# Side-chain chemistry of a nanobody interface with a bacterial pyrophosphokinase

A surface crowded with both acidic and basic side chains poses a difficult chemical problem: a binder must compensate for the water it strips from each charge without bringing like charges together. Such a site was studied here on bacterial 2-amino-4-hydroxy-6-hydroxymethyldihydropteridine pyrophosphokinase, an enzyme of folate synthesis.

Target sequence: MTRAFLSLGSNMGDSLTLLRNAVDSLDGVVAVSPLYRTDPVGGPEQDPFLNIVVEIDTDLTPHELLGVCHRLEAAADRVRVVRWGPRTLDVDIVWMDGVTIAEPDLEIPHPRMRSRRFVMAPLADLAPDVAGADWREQAEGHVDRLGPLAAESH

Starting nanobody sequence: QVQLQESGGGLVQAGGSLRLSCAAAGRTSGIKRMGWFRQAPGKEREFVGTMLVGVGETYYADSVKGRFIISRDNAKNTVYLQMNSLKPEDTAVYYCAASERSGFDPGRGTYWGQGTQVTVSS

Here is the predicted structure of the unmutated complex.
Amino acid sequence: MTRAFLSLGSNMGDSLTLLRNAVDSLDGVVAVSPLYRTDPVGGPEQDPFLNIVVEIDTDLTPHELLGVCHRLEAAADRVRVVRWGPRTLDVDIVWMDGVTIAEPDLEIPHPRMRSRRFVMAPLADLAPDVAGADWREQAEGHVDRLGPLAAESH
Amino acid sequence: QVQLQESGGGLVQAGGSLRLSCAAAGRTSGIKRMGWFRQAPGKEREFVGTMLVGVGETYYADSVKGRFIISRDNAKNTVYLQMNSLKPEDTAVYYCAASERSGFDPGRGTYWGQGTQVTVSS
Repeated sequence: MTRAFLSLGSNMGDSLTLLRNAVDSLDGVVAVSPLYRTDPVGGPEQDPFLNIVVEIDTDLTPHELLGVCHRLEAAADRVRVVRWGPRTLDVDIVWMDGVTIAEPDLEIPHPRMRSRRFVMAPLADLAPDVAGADWREQAEGHVDRLGPLAAESH
Repeated sequence: QVQLQESGGGLVQAGGSLRLSCAAAGRTSGIKRMGWFRQAPGKEREFVGTMLVGVGETYYADSVKGRFIISRDNAKNTVYLQMNSLKPEDTAVYYCAASERSGFDPGRGTYWGQGTQVTVSS
């Protein structure tokens, strides 16, 4: 079992459904971060992005886990299609404990994770050790922390 | 930065076929999706078809489904559009598009080629 972190993002009007479906399809989920929102770039005609980080325990190799990410993205294509084609979910491998890969189609840790506040903020909620002490100063962009992905009652 | 170059356009009789190519250059490692759009004179640019490059899964607009086939040469970062059973209404400038996200967005994160003309005569 290897501790791994995935970043999930969507900017569609039904983004919560896409995120929930993706989490429900993952094996070995240990924790799901709070939901974060980023303001759209490029004007008022775009939906805001919604982002989470998901912690998993996995026996998959890095390339097998990449295959899982690709399949989740493809499944989201089948849920919603808009004027510009499928509007989908982004699923990225952010981190795997003890793994460093720099190949043309796979980089772990993700090469842009530390510059992306929409990744680092939810990651820090789950794994301060991975995020590091200086992530707030190093990450770029603005995010709003919204709350749990699913409404929960006690 | 990603640069896209289309080729393979031309004039063809109705019922004929053409194959378009789109070569991607530059920082291509982050590209998740490639696809094709077209724009006829006096009309808005419209979606034709797309591929998620990681799994090769394709999706097509209803107007071209069953006639157009997208394929990819992974080694060359090249995407193809095989256009069969062409109709006069397929006449347009065809644009290649690439995105670092799993979807195309009009505002950012989408790279465009310069386009190639396809003309289908009746």

Residues were numbered sequentially along each chain, rather than by an antibody convention. All structures, and all gains or losses in binding, were computed rather than measured. Each variant was made from the best design so far, and only improvements were carried forward.

## 1. Ser102 to Asn

In the binder's CDR3 loop, Ser102 lay against the target's Glu73 and hydrogen-bonded to Thr88, Asp90 and the Leu89 backbone. With Asn in its place, predicted binding fell. No reliable arrangement of the complex emerged, but the larger amide may have fitted this polar niche poorly.

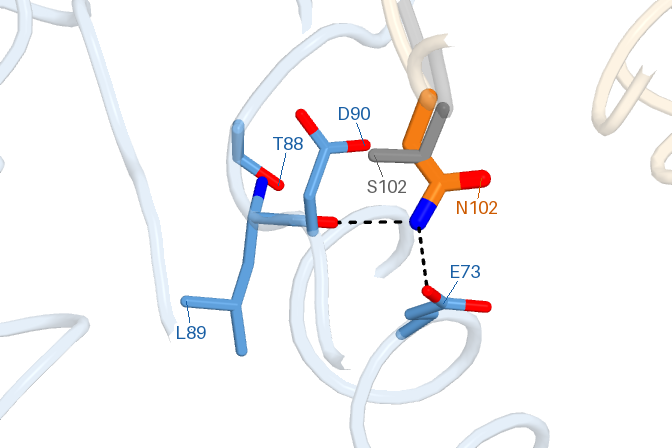
Ser102 to Asn, with the old side chain gray, the new one orange, and target residues Glu73, Thr88, Leu89 and Asp90 blue. Throughout, dashed lines are the polar contacts of just the one model drawn; a bond that most other predictions lack is treated as absent in the text.

## 2. Arg108 to Phe

Arg108 in CDR3 rested on the target's Val41. With Phe here, the modelled complex was about as stable as before. The ring only grazed target Val41 and Gln46, while binder Leu52 gained contact with target Asp77. The arginine's charge appeared dispensable.

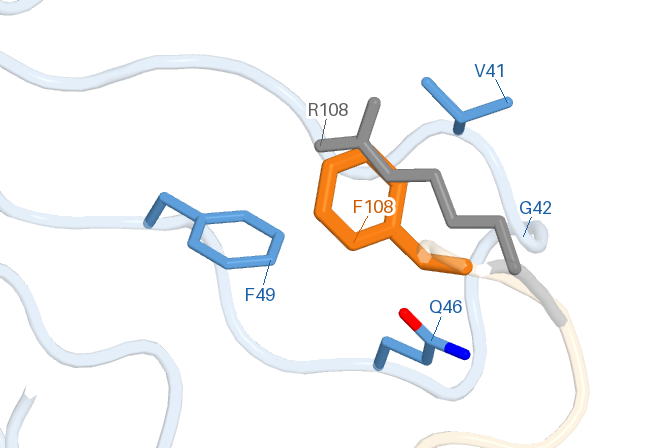
Arg108 to Phe beside target residues Val41, Gly42, Gln46 and Phe49.

## 3. Leu52 to Tyr

Leu52 in the binder's CDR2 sat against Glu73 and Ala74 on a target helix. Taken alone, its replacement by Tyr was predicted to loosen binding. The variant could not be placed with confidence, although a bulky aromatic ring plausibly lacked room beside the helix.

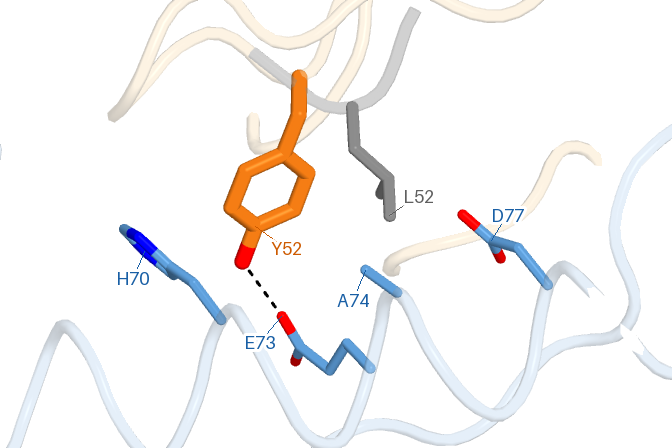
Leu52 to Tyr beside target residues His70, Glu73, Ala74 and Asp77.

## 4. Lys32 to Asn

Lys32 in the binder's CDR1 formed salt bridges with the target's Glu73, Asp90 and Asp92. According to the prediction, Asn made the binder far worse at holding the target. No dependable structure resulted, but a short, neutral amide could probably neither reach nor neutralize this acidic cluster.

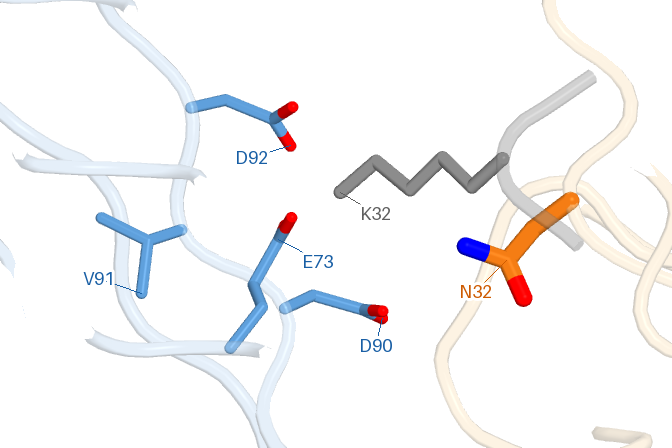
Lys32 to Asn with target residues Glu73, Asp90, Val91 and Asp92.

## 5. Arg108 to Ile

Binder Arg108, which leaned on target Val41, was next replaced by Ile. This variant was expected to bind about as well as the best design so far. Ile preserved the contact, suggesting that a hydrocarbon side chain could stand in for arginine without adding anything.

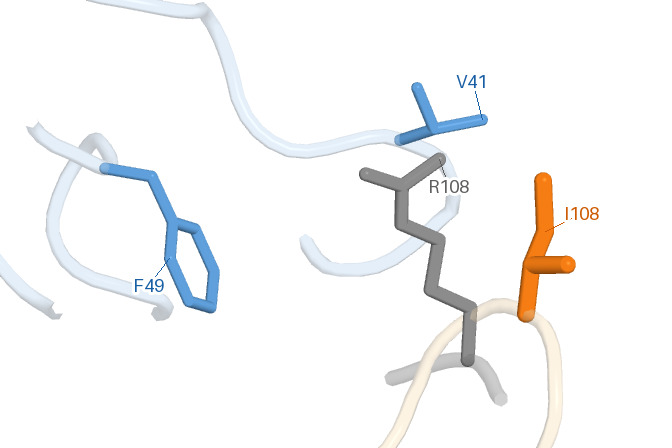
Arg108 to Ile near target residues Val41 and Phe49.

## 6. Gly107 to Ser

Gly107 in CDR3 only brushed the target's Gln46. With Ser in place, computed binding stayed level. The serine made similarly faint contact with target Val41, so the position was probably too peripheral for a small addition to matter.

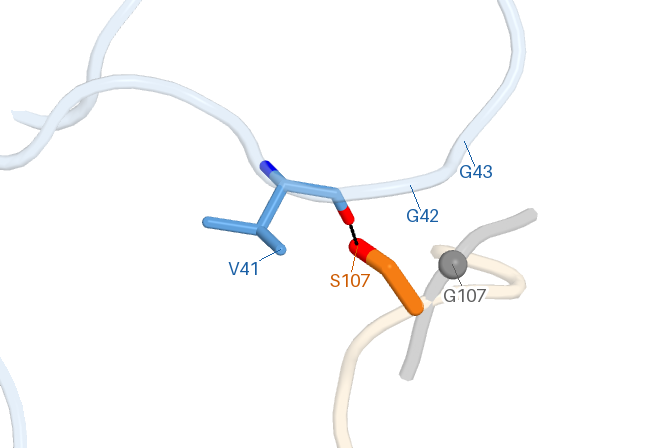
Gly107 to Ser near target Val41, Gly42 and Gly43, with the old binder superimposed on the new pose.

## 7. Thr50 to Ile

Thr50 in CDR2 lay against the target's Pro86. Once the binder acquired Ile, the complex was predicted to be less stable. Its geometry was too uncertain to show whether added bulk or the missing hydroxyl was responsible.

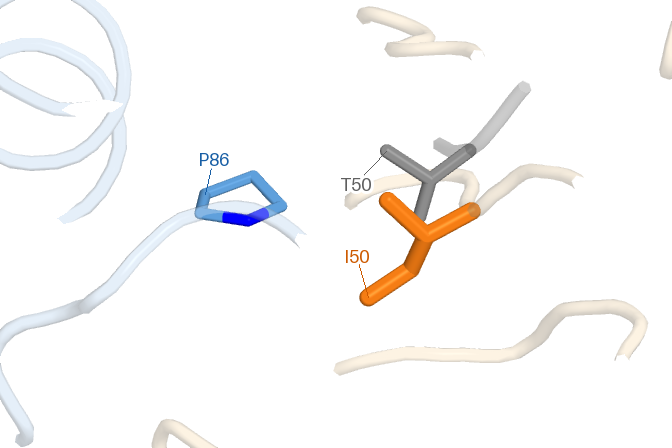
Thr50 to Ile beside target residue Pro86.

## 8. Asp105 to Tyr

Asp105 in CDR3 hydrogen-bonded to the target's Asn11 and formed a salt bridge with its Arg87. Taken alone, the Tyr variant was predicted to bind about as tightly as the starting design, still the best so far.

Tyr packed against target Asn11, Phe49 and Arg87. Binder Leu52 gained packing with target Asp77, while binder Arg101 lost packing with target Asp90. The ring's broader contact may have offset the lost polar bonds.

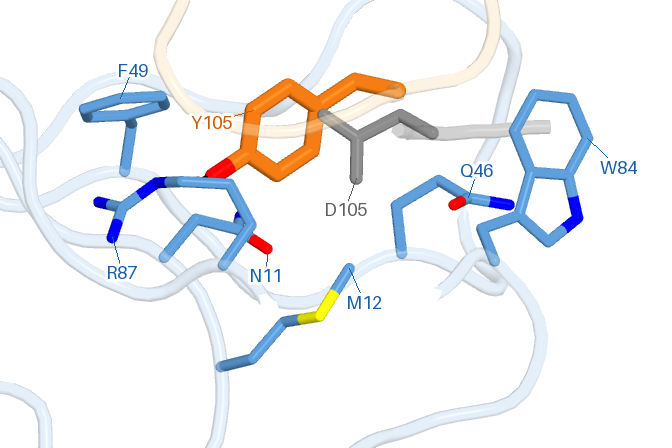
Asp105 to Tyr among target residues including Asn11, Phe49 and Arg87.

## 9. Tyr59 to Thr

Tyr59 in CDR2 rested on the target's Val81 and Pro86. According to the prediction, Thr made the binder far better at holding the target, and it was carried forward.

Thr59 itself scarcely reached target Asp77. Elsewhere, binder Ser29 gained a backbone hydrogen bond with target Pro104, and binder Val55 met target Ala74. The binder's Glu44, Phe47 and Thr50 lost contacts with the target's Arg83, Gly85 and Pro86, respectively. Removing the ring may have let the nanobody settle differently, relying less on that target loop.

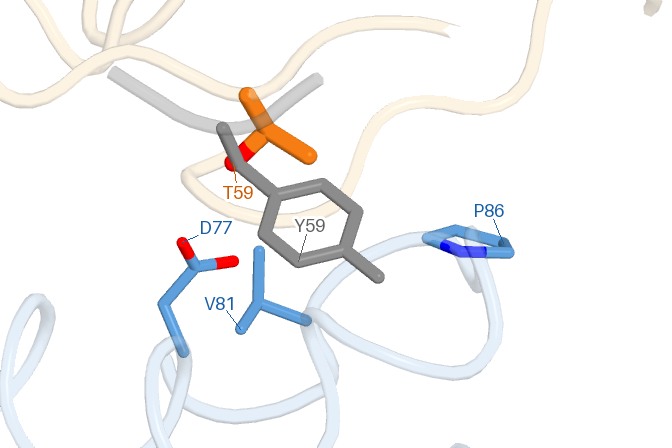
Tyr59 to Thr with target residues Asp77, Val81 and Pro86.

## 10. Leu52 to Arg

Binder Leu52 now lay against target Ala74 and Asp77. The Arg variant was expected to bind far less tightly than the best design so far.

Arg formed salt bridges with target Glu73 and Asp77 and a hydrogen bond to the Glu73 backbone. However, binder Glu57 lost its salt bridge to target Arg78 and approached the like-charged Asp77, while binder Val55 left Ala74. Together with the Tyr result, this suggested that large side chains here disturbed their neighbours.

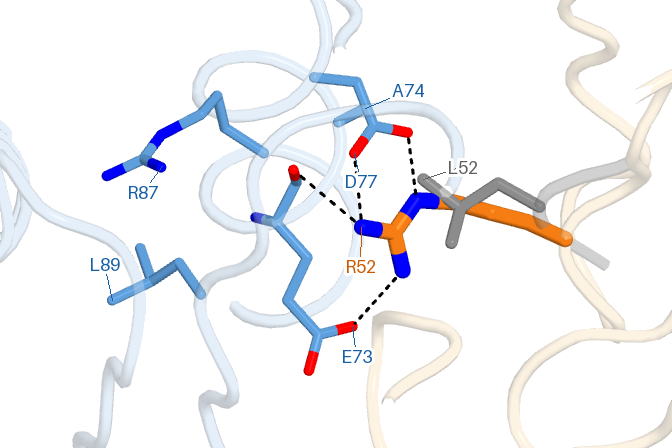
Leu52 to Arg among target residues including Glu73, Ala74 and Asp77.

## 11. Ser102 to Asn

This replacement was repeated in the Thr59 design, where binder Ser102 hydrogen-bonded to target Asp90 and the Leu89 backbone. With Asn in place, predicted binding fell sharply.

Asn kept those bonds and added one to target Glu73. Yet binder Ser29 and Val55 lost their recently gained contacts, and packing against target Gly85 and Pro86 returned. The larger residue apparently pushed the nanobody back toward its earlier seating.

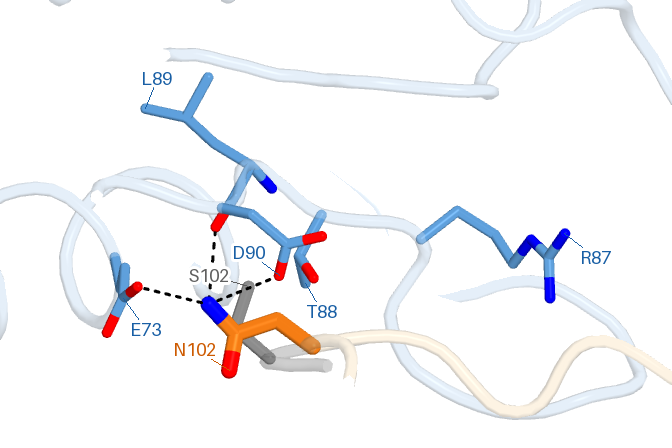
Ser102 to Asn with target residues Glu73, Arg87, Thr88, Leu89 and Asp90.

## 12. Gly30 to Leu

Gly30 in CDR1 had no consistent contact with the target. Once the binder acquired Leu, the modelled complex was more stable, and the replacement was kept alongside Thr59.

Leu packed against target Arg112. Binder Thr28 gained a hydrogen bond to the target's Pro104 backbone, and binder Ser29 met target Leu106. Leucine probably supplied useful surface while steadying a flexible loop.

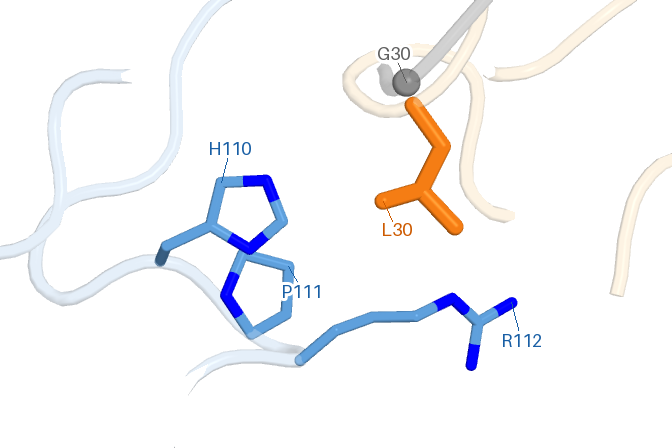
Gly30 to Leu beside target residues His110, Pro111 and Arg112.

## 13. Phe104 to Lys

Phe104 in CDR3 only skimmed the target's Trp84, Gly85 and Pro86. Taken alone, its replacement by Lys was predicted to tighten binding, and it too was retained.

Lys formed a salt bridge with target Asp77 and hydrogen-bonded to its backbone. Binder Ser102 regained packing with target Glu73, while binder Phe47 parted from Trp84. The gain likely came from exchanging an underused ring for a complementary charge.

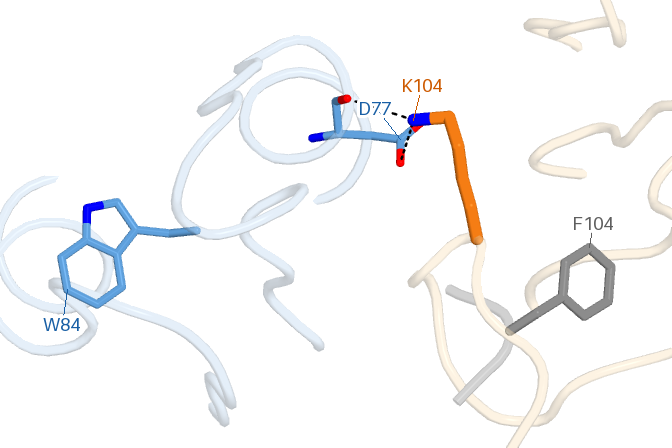
Phe104 to Lys with target residues Asp77 and Trp84.

## 14. Glu100 to Trp

Glu100 in CDR3 formed salt bridges with the target's Arg112 and Arg116. According to the prediction, Trp left the binder far worse at holding the target. No trustworthy placement was found, but a bulky, neutral indole was presumably a poor substitute for a carboxylate at this basic patch.

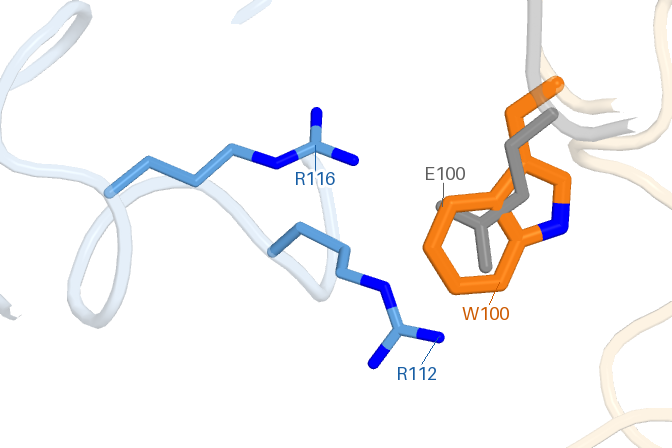
Glu100 to Trp near target Arg112 and Arg116, with the variant superimposed on the earlier design's pose.

## 15. Gly103 to Arg

Gly103 in CDR3 made marginal contact with the target's Thr88. The Arg variant was expected to bind less tightly than the best design so far. Arg packed against Thr88, but neighbouring binder Ser102 lost its packing with target Glu73. Glycine's small size or backbone freedom may have helped position that serine.

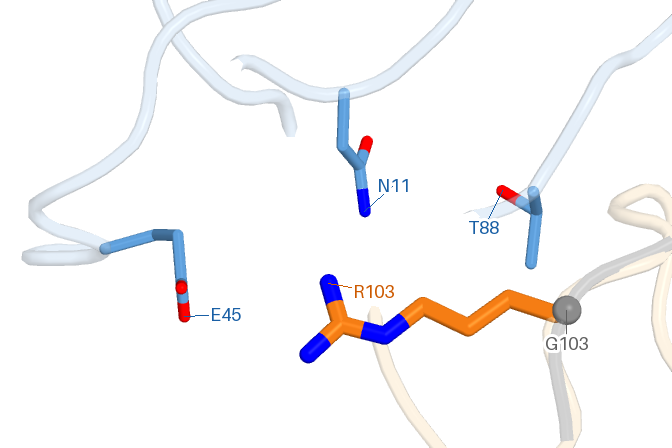
Gly103 to Arg with target residues Asn11, Glu45 and Thr88.

## 16. Arg33 to Asn

Arg33 in CDR1 formed a salt bridge with the target's Asp77. With Asn in place, computed binding dropped steeply. Asn found no lasting partner on the target, and binder Lys104 lost its hydrogen bond to the Asp77 backbone. Arg33 thus seemed both to hold the aspartate and to support the lysine's placement.

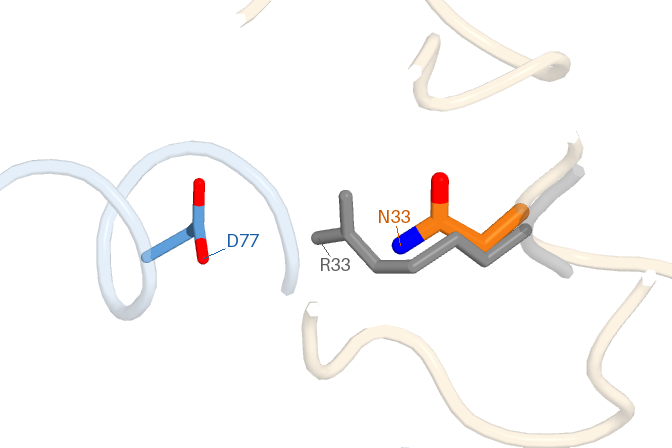
Arg33 to Asn beside target residue Asp77.

## 17. Arg108 to Leu

Binder Arg108 still rested on target Val41. With Leu there, the complex was predicted to be about as stable as before. Leu made only glancing contact with Val41, suggesting, as Phe and Ile had, that little depended on this side chain.

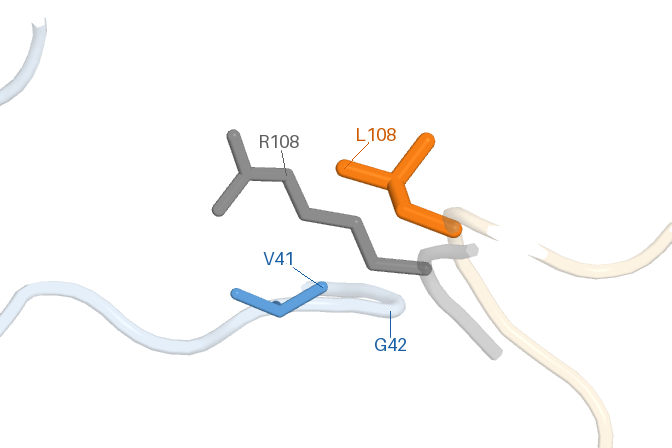
Arg108 to Leu near target residues Val41 and Gly42.

## 18. Ser29 to Ala

Ser29 in CDR1 shared a backbone hydrogen bond with target Pro104, lay along target Asp105, Leu106 and Glu107, and hydrogen-bonded to Glu107. Taken alone, the Ala variant was predicted to bind about as tightly as the best design so far, and Ser was retained.

Ala kept the backbone bond and packing but lost the Glu107 hydrogen bond, while binder Glu100 gained packing with target Arg112. The main chain probably mattered more than the hydroxyl.

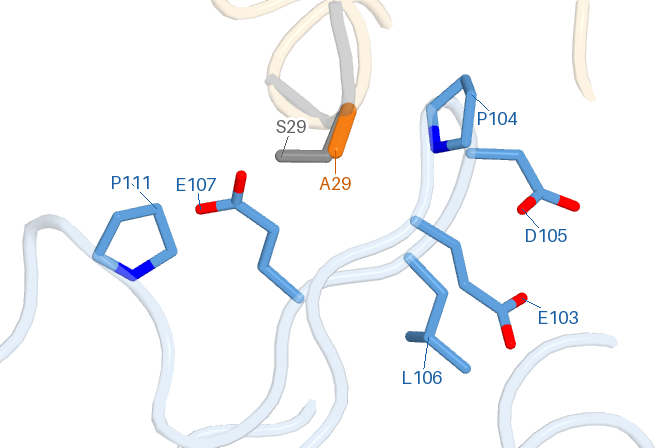
Ser29 to Ala among target residues including Pro104, Asp105, Leu106 and Glu107.

## The resulting design and the target's preferences

The best design overall combined Tyr59 to Thr, Gly30 to Leu and Phe104 to Lys. Its interface was modelled with confidence, and its predicted binding was far better than at the start.

Final sequence: QVQLQESGGGLVQAGGSLRLSCAAAGRTSLIKRMGWFRQAPGKEREFVGTMLVGVGETTYADSVKGRFIISRDNAKNTVYLQMNSLKPEDTAVYYCAASERSGKDPGRGTYWGQGTQVTVSS

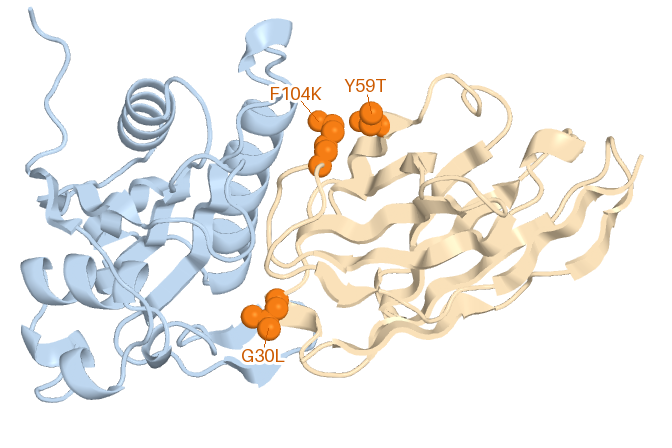
The final complex, with the target pale blue, the binder pale orange and side chains differing from the start as orange spheres.

Above all, the predictions favored matching each charged patch. Binder Lys32 faced the target's acidic cluster around Glu73 and Asp92, binder Arg33 and Lys104 converged on target Asp77, and binder Glu100 paired with target Arg112 and Arg116. They also favored compact binder residues at Thr59, Ser102 and Gly103, moderate hydrophobic bulk at Leu30 and Leu52, and a CDR1 backbone bonded to target Pro104. Binder positions 29, 105, 107 and 108 tolerated the replacements tried, without benefit.

The predictions argued against removing the binder's charges at 32, 33 or 100, placing Ile at 50, or enlarging 52, 102 or 103. Even a replacement that added local bonds was disfavored when contacts elsewhere gave way.